Client: The target is an antibiotic biosynthesis monooxygenase from Gammaproteobacteria, possibly just one domain of it.

Target sequence: MIKVLIERQIAEGLAHYYDCTIRRVIHSVNEAPGCLGGESLKETGNSHRRIILSKWDRLVDWQAWYASDERRRVLTEIGPLLESSERITILEAMH

Starting nanobody: QVQLVESGGGPVEAGGSLRLSCAASGRTFRRLNVAWFRQAPGKEREFLSVLSSDGIIVSIADSVKGRFTMSRDPAKITVYLQMNGLKPEDTAVYYCAAFSWRDDDSTQTNIISKDWGQGTQVTVSS

Co-folded model of the target and the binder:
């Protein structure tokens, strides 16, 4: 089991459109093979920063999602709304 | 880096139409997704629409749905925003942005390359 941390900074004035888009597409990610669930979080004190923490059965399941056309379509919708590139960190439990 | 030029703005009466253009200097938009935004004085920037590199309108804001649409010429060197049924609240500076997701050998890298135009003023009189 692995966890994937995604950090995004939304451009000024566009947080509403980002949140609406994520709400619509999150079902596709949750149905991806090997996805065990996730949550979308906002940073306290930073209204335009979003954190996604997801769980995956295996690293190869995340890699398949990362390379998928479905993910590419999602990023085309949200890309205009981001201030900068997202940061992705792949994590595993210590035990 | 892509240099973007918006054009086609100007004064128009309520109910009228305008077509805005977004052109890249020296290169085509062939591999780029293009988005339109607007910003009125004293207001936050508003997202309007995204056209994918394949010519599909991926997203359009509810505030302009049914009135605004995007298209791309066959040579993919110009992207248009067609605006119909214009209202005074559509008065703003309109911006285009071209962007792509860079797909490199690293599966953990995801880079947005985004270039902005200078803007074109649209003024809708009542």
């Amino acid at each position: 089991m692995i966890k994937v941390l995604i950090e995004r900074q939304i451009a000024e004035g566009l947080a509403h459109y980002y949140d609406c888009t994520i709400r619509r597409v999150i079902h596709s990610v949750n149905e991806a093979p090997g996805c065990l669930g996730g949550e979308s979080l906002k940073e306290t004190g930073n209204s335009h920063r979003r954190i996604i923490l997801s769980k995956w059965d295996r690293l190869v399941d995340w890699q398949a999602w990362y390379a998928s056309d479905e993910r590419r379509r999602v990023l085309t919708e949200i890309g205009p709304l981001l201030e900068s590139s997202e940061r992705i960190t792949i994590l595993e439990a210590m035990h | 880096q892509v240099q973007l030029v918006e054009s086609g703005g100007g004064p128009v009466e309520a109910g009228g139409s305008l077509r805005l253009s977004c052109a890249a200097s020296g290169r085509t938009f062939r591999r780029l997704n293009v988005a339109w935004f607007r910003q009125a004085p004293g207001k936050e920037r508003e997202f309007l629409s995204v056209l994918s590199s394949d010519g599909i309108i991926v997203s359009i804001a509810d505030s302009v749905k049914g009135r605004f649409t995007m298209s791309r010429d066959p040579a993919k060197i110009t992207v248009y925003l067609q605006m119909n049924g214009l209202k005074p609240e559509d008065t703003a500076v309109y911006y285009c942005a071209a962007f792509s997701w860079r797909d490199d050998d690293s599966t953990q890298t995801n880079i947005i390359s985004k270039d902005w135009g200078q803007g074109t003023q649209v003024t809708v009189s009542s």

Where does the nanobody sit?

Consultant: Mainly on the target's helical stretch from Y66 to L81, with L14 and Y17 alongside and a loop and strand following. Numbering runs sequentially along each chain, without an antibody scheme. All structures and outcomes here are computed, with effects judged from modelled interfaces rather than measured.

Client: What does V50Y+F99T+S106D+T109V do to the nanobody?

Consultant: It is predicted to weaken binding greatly. Binder V50 originally rests on target P80, and F99 in CDR3 covers target T76, G79 and P80. Crowding at 50 or losing the ring at 99 could be responsible, but the mutant has no reliable pose to check.

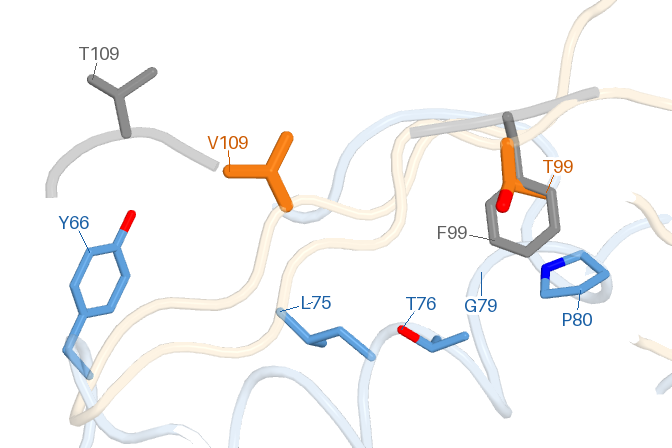
F99T and T109V overlaid on the earlier pose near target Y66, T76 and P80, with old side chains gray, new ones orange and target residues blue. These views use one predicted model apiece and draw its polar contacts as dashes; a bond that most other predictions lack is treated as absent in the text.

Client: And A35I+V58H+S106V+N110D?

Consultant: Again, the prediction is much weaker binding. Binder A35 lies against target P80, and V58 against target T76 and E77. Larger side chains may not fit there, though the mutant cannot be placed with confidence.

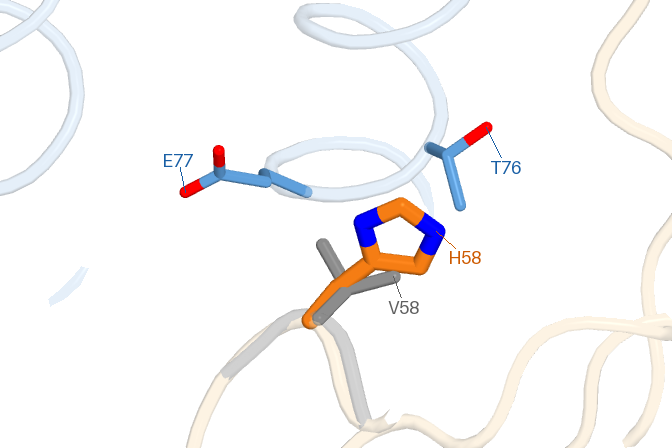
V58H overlaid on the earlier pose beside target T76 and E77.

Client: What about A35V+F99Y+D103E+K114P?

Consultant: These are predicted to weaken binding, and the pose becomes uncertain. Binder D103 starts out paired with target R72, while K114 hydrogen-bonds to the backbone of target P80 and L82. Proline cannot donate such bonds, a plausible cost, but no substitution is isolated.

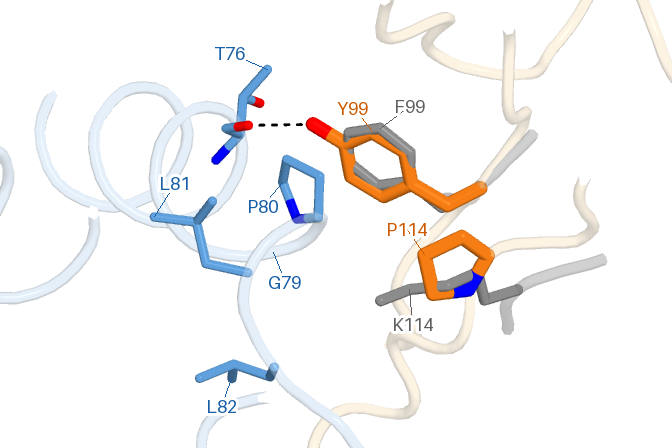
F99Y and K114P with target T76, G79, P80 and L82.

Client: How does N33D fare alone?

Consultant: It is predicted to weaken binding. In CDR1, N33 sits against target T76, which the aspartate only grazes. Binder F99 also loses T76, and D103 its salt bridge to target R72, suggesting that the new charge unsettles its neighbors.

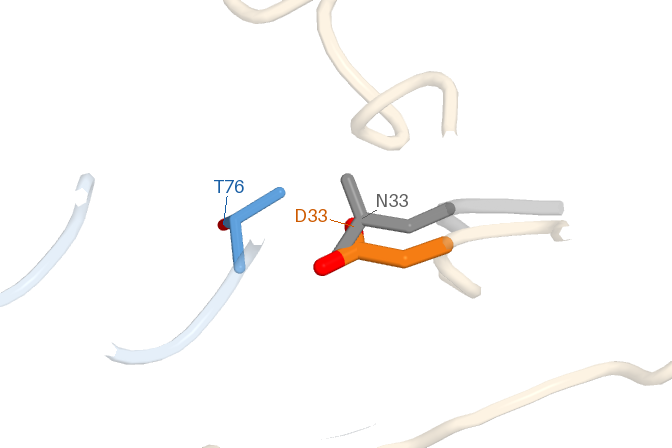
N33D beside target T76.

Client: And F99Y alone?

Consultant: This substitution is predicted to strengthen binding greatly, and becomes the running best. The ring still covers target T76, G79 and P80, while the added hydroxyl allows a hydrogen bond to the T76 backbone, probably anchoring it. Binder D103 trades target R72 for Y66, and N110 gains a backbone bond with target E86. The earlier mutant containing F99Y presumably suffers from its other changes.

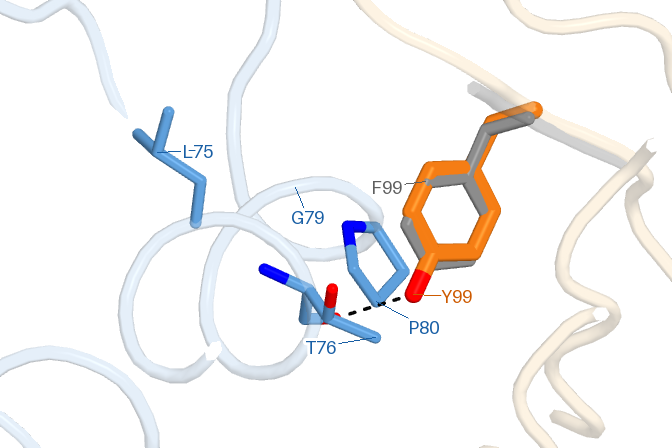
F99Y with target L75, T76, G79 and P80.

Client: What happens if we add S52R?

Consultant: Binding is predicted to weaken sharply. S52 in CDR2 only brushes target T76. Arginine makes fuller contact but brings its positive charge near target R72, and repulsion may explain why the pose shifts. Binder V50 loses target P80, and D103 its hydrogen bond to target Y66.

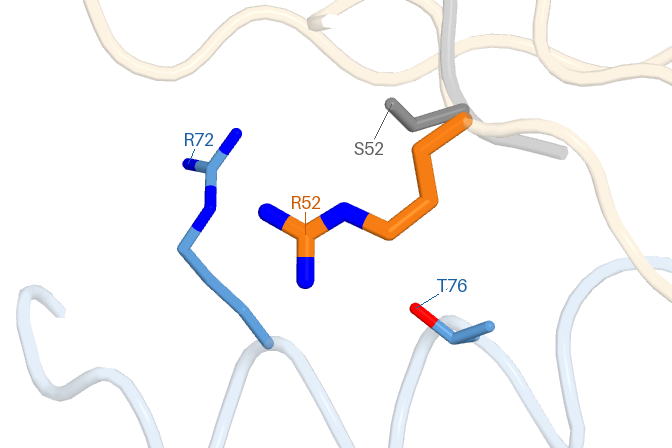
S52R near target R72 and T76, with the old binder overlaid on the new pose.

Client: How about Q108N+I112L in CDR3?

Consultant: The pair is predicted to strengthen binding and joins the running best. Binder 108 exchanges contact with target I90 for a backbone-to-backbone hydrogen bond with I88. Leucine at 112 keeps the contact with target L82 and the backbone bond to S85, and also reaches G79 and S84. CDR3 seems better seated along the target's loop and strand, though either substitution could be responsible.

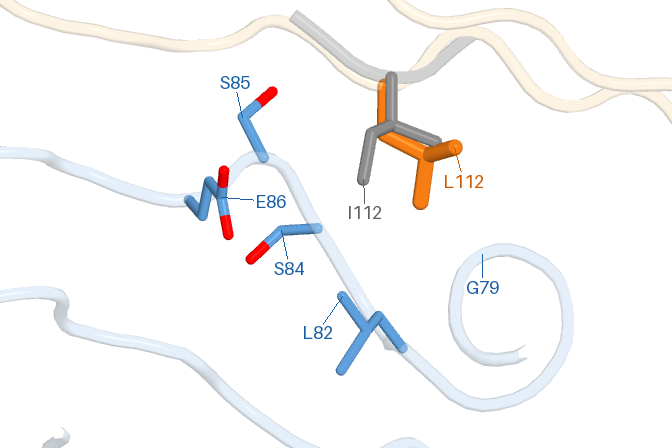
I112L with target G79, L82, S84 and S85.

Client: What of R30L+V50T+I56T+V58A?

Consultant: Together they are predicted to strengthen binding, so all are carried forward. Binder 30 has no lasting target contact either way, and T56 just skims target R72. Position 50 eases off target P80, while 58 gives up T76 and E77. Meanwhile, the unchanged binder I57 settles against target R72, R73 and T76. Trimming its neighbors may let CDR2 reposition, but the credit belongs to the group.

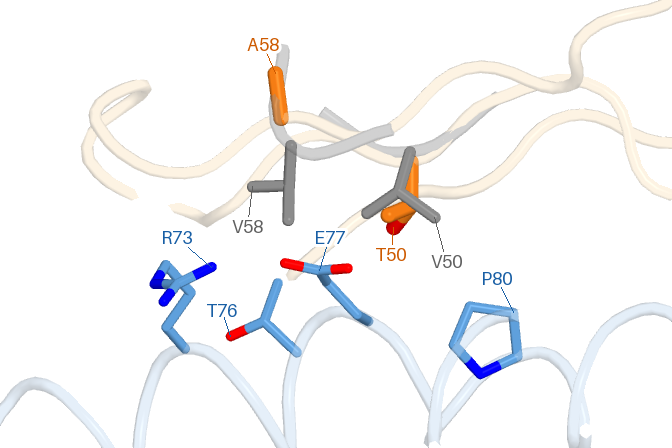
V50T and V58A with target R73, T76, E77 and P80.

Client: And D54E+Y99G+N110F+L112F?

Consultant: A large loss of binding is predicted, with no dependable pose. The changes strike binder D54's salt bridge to target R72, N110's bonds to target E86 and L112's fit against target L82. Glycine also removes the ring and hydroxyl at 99, so there are several suspects.

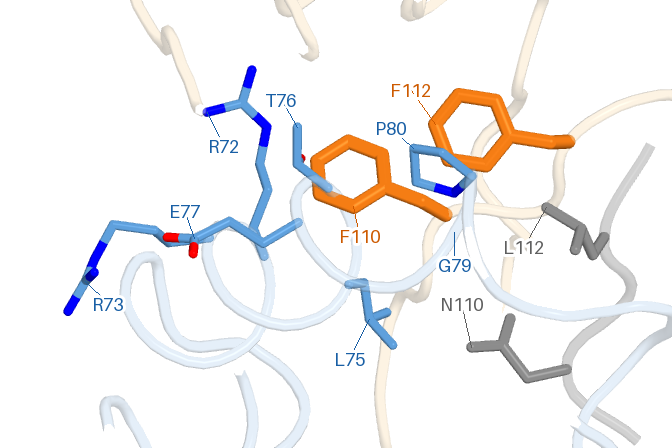
N110F and L112F overlaid on the earlier pose, with target R72, L75, G79 and P80.

Client: What does N33D+T50I give?

Consultant: It is predicted to weaken binding considerably. Both positions go from glancing to firm contact: D33 bonds with target R72 and T76, and I50 presses on T76 and P80. However, binder D54 loses R72, and K114 its bond to the target G79 backbone. The new contacts may come at the expense of better ones.

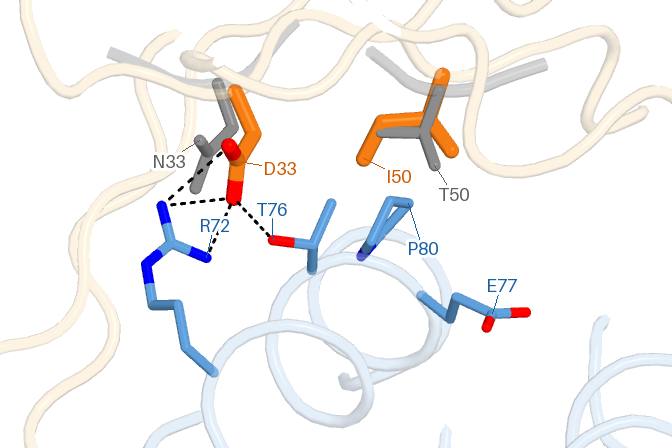
T50I and N33D with target R72, T76, E77 and P80.

Client: Then T50V+D103R+N110Y+K114R?

Consultant: Weaker binding is predicted. V50 regains target P80, but R103 loses target Y66, and Y110 leaves target E86 for Y66. R114 still bonds to the target backbone, with E83 replacing P80. Binder D54 and I57 also lose target R72, so the cost may be spread across the interface.

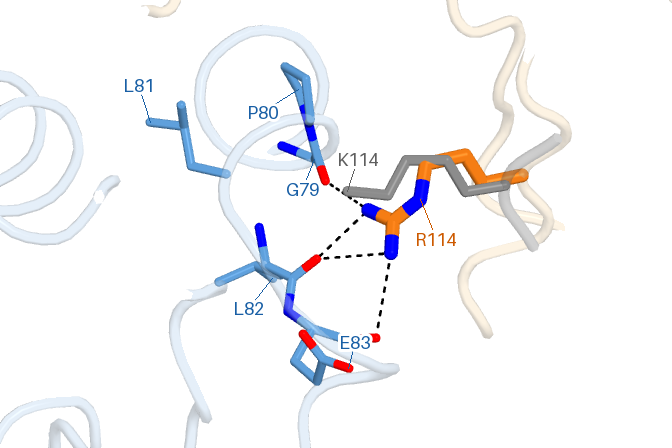
K114R with target G79, P80, L82 and E83.

Client: How does S53D+I57R+Y99L+K114T do?

Consultant: It is predicted to weaken binding severely, leaving the pose unresolved. Arginine replaces an isoleucine lying against target R72 and R73, which could cause repulsion. Leucine lacks Y99's hydroxyl, and threonine is probably too short for K114's bonds to the target backbone.

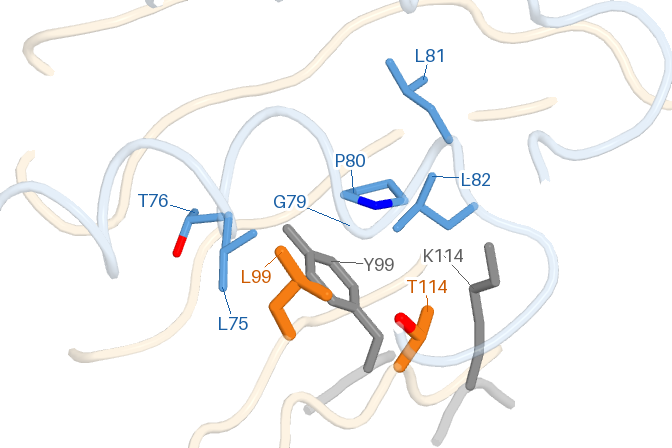
Y99L and K114T with target T76, G79, P80 and L82.

Client: What about W101F+L112I?

Consultant: This mutant is predicted to weaken binding. Binder W101 hydrogen-bonds to the target L75 backbone and spans L75, G79, L82 and E86. Phenylalanine lacks the indole NH and contacts just R72 and L75. I112 only skims the target residues that leucine holds, so both changes plausibly loosen this patch.

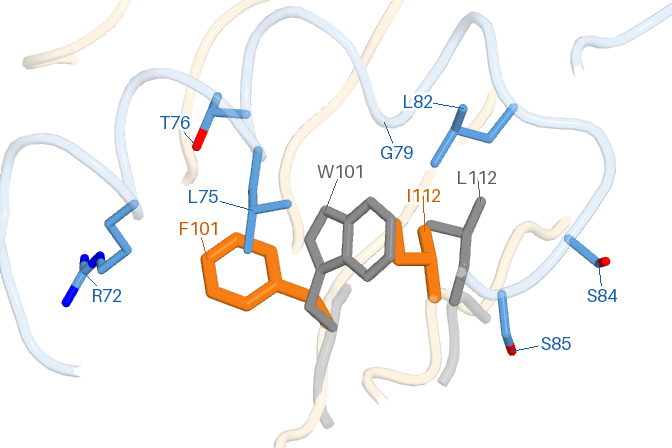
W101F and L112I with target R72, L75, G79, L82 and S85.

Client: And S52T+Y99W?

Consultant: Binding is predicted to weaken greatly. Binder 52 stays marginal to the interface. Tryptophan covers target T76, G79 and P80 as tyrosine does, but without the bond to the T76 backbone, and binder D54 and I57 lose target R72. A ring alone seems insufficient, although S52T may contribute.

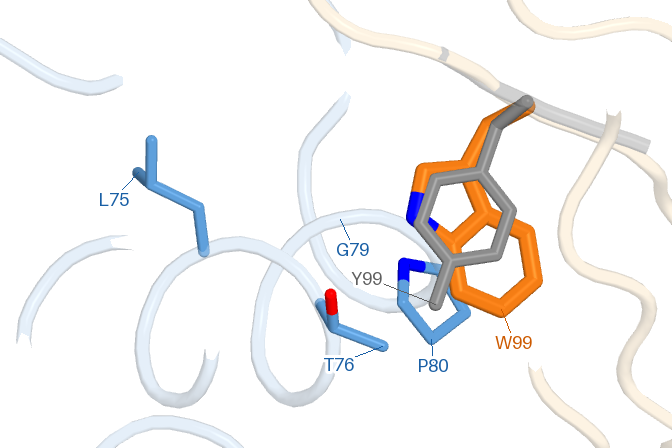
Y99W with target L75, T76, G79 and P80.

Client: What does D103N do?

Consultant: Predicted binding is essentially unchanged, so the running best keeps aspartate. Asparagine preserves both the hydrogen bond and the packing with target Y66, suggesting that this contact needs a small polar group but no charge.

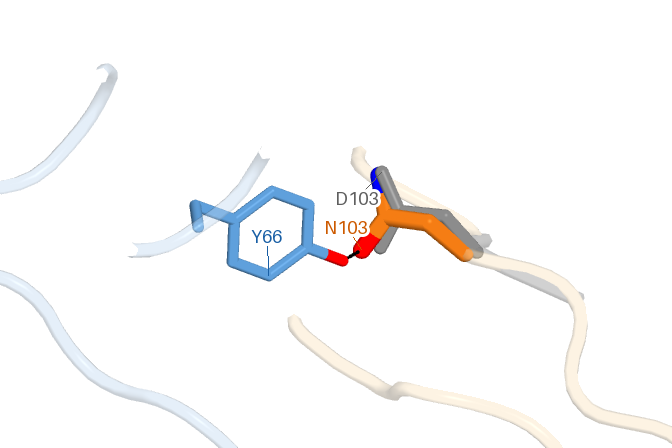
D103N beside target Y66.

Client: How about D54Q+L112Q?

Consultant: The pair is predicted to weaken binding substantially. Neutral Q54 loses the salt bridge to target R72, and binder I57 comes off the helix. Q112 keeps target G79 and the backbone bond to S85 but loses L82 and S84, perhaps because an amide is a poor partner for leucine.

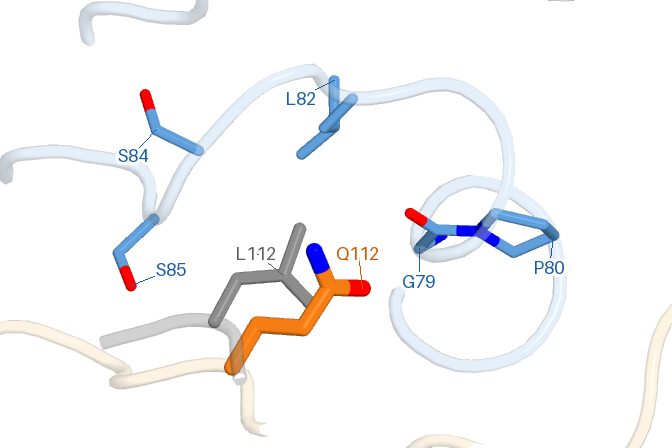
L112Q with target G79, L82, S84 and S85.

Client: And N33T+W101E?

Consultant: Much weaker binding is predicted. T33 sits closer to target T76 than asparagine does, and E101 forms a salt bridge with target R72. But the indole's broad contact and its bond to target L75 disappear, and binder Y99 loses its packing against T76. An exposed charge pair probably cannot make up for that.

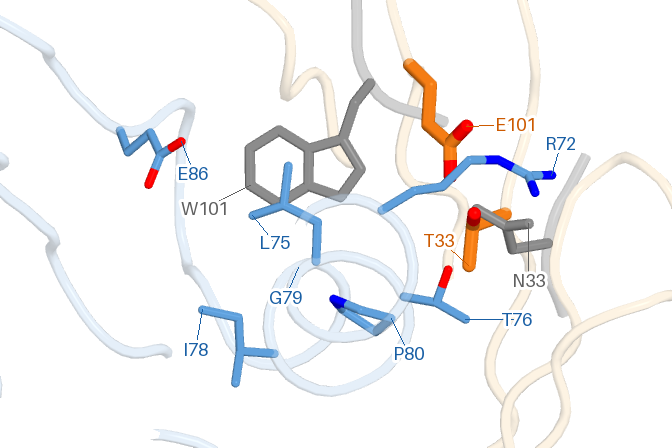
W101E and N33T with target R72, L75, T76 and G79.

Client: What comes of S53N+I57M?

Consultant: It is predicted to leave binding about the same, and is not carried forward. N53 turns a faint contact with target R72 into a hydrogen bond, while M57 keeps target R72, R73 and T76 and adds D69. These extra contacts do not explain the flat result.

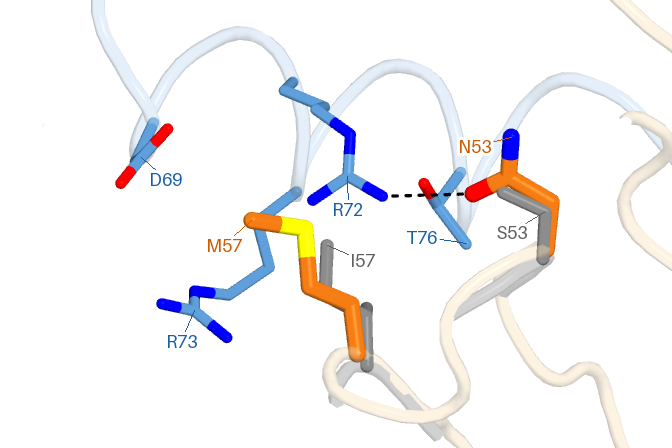
I57M and S53N with target D69, R72, R73 and T76.

Client: And N110W?

Consultant: It is predicted to weaken binding. N110 holds target E86 through backbone and side-chain hydrogen bonds, whereas tryptophan turns to target Y66, much as Y110 does. Binder W101 loses E86 too, and D54 and I57 lose target R72. A bulky ring here seems to pull CDR3 away from E86.

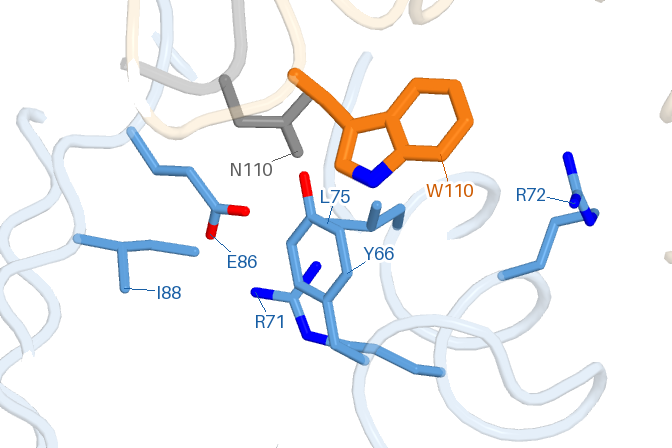
N110W with target Y66, R72, L75 and E86.

Client: Which design is best overall?

Consultant: The one with R30L+V50T+I56T+V58A+F99Y+Q108N+I112L. It has a confidently modelled interface and is predicted to bind much more strongly than the start.

Final sequence: QVQLVESGGGPVEAGGSLRLSCAASGRTFLRLNVAWFRQAPGKEREFLSTLSSDGTIASIADSVKGRFTMSRDPAKITVYLQMNGLKPEDTAVYYCAAYSWRDDDSTNTNILSKDWGQGTQVTVSS

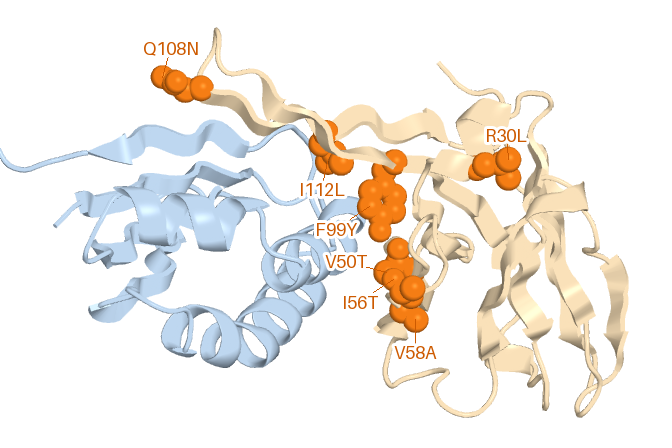
The final complex, with the target pale blue, the binder pale orange and side chains that differ from the start as orange spheres.

Client: So what does this target want from a binder?

Consultant: The predictions favor side chains that cover the surface from target L75 to L82 while bonding to its exposed backbone. The clearest case is tyrosine at binder 99, supported by tryptophan at 101, leucine at 112 and lysine at 114. Binder A35, F37 and F47 surround target P80.

Along the target strand, they favor asparagines at binder 108 and 110, bonded to I88 and E86. Target Y66 accepts aspartate or asparagine at binder 103. Near target R72, they favor aspartate at binder 54 and isoleucine or methionine at 57, with small residues at 50 and 58, though much of that evidence comes from combined substitutions.

They disfavor arginine at binder 52, aspartate at 33 and bulky rings at 110. Above all, avoid adding a contact that displaces established ones: even a new salt bridge to target R72 can accompany weaker predicted binding.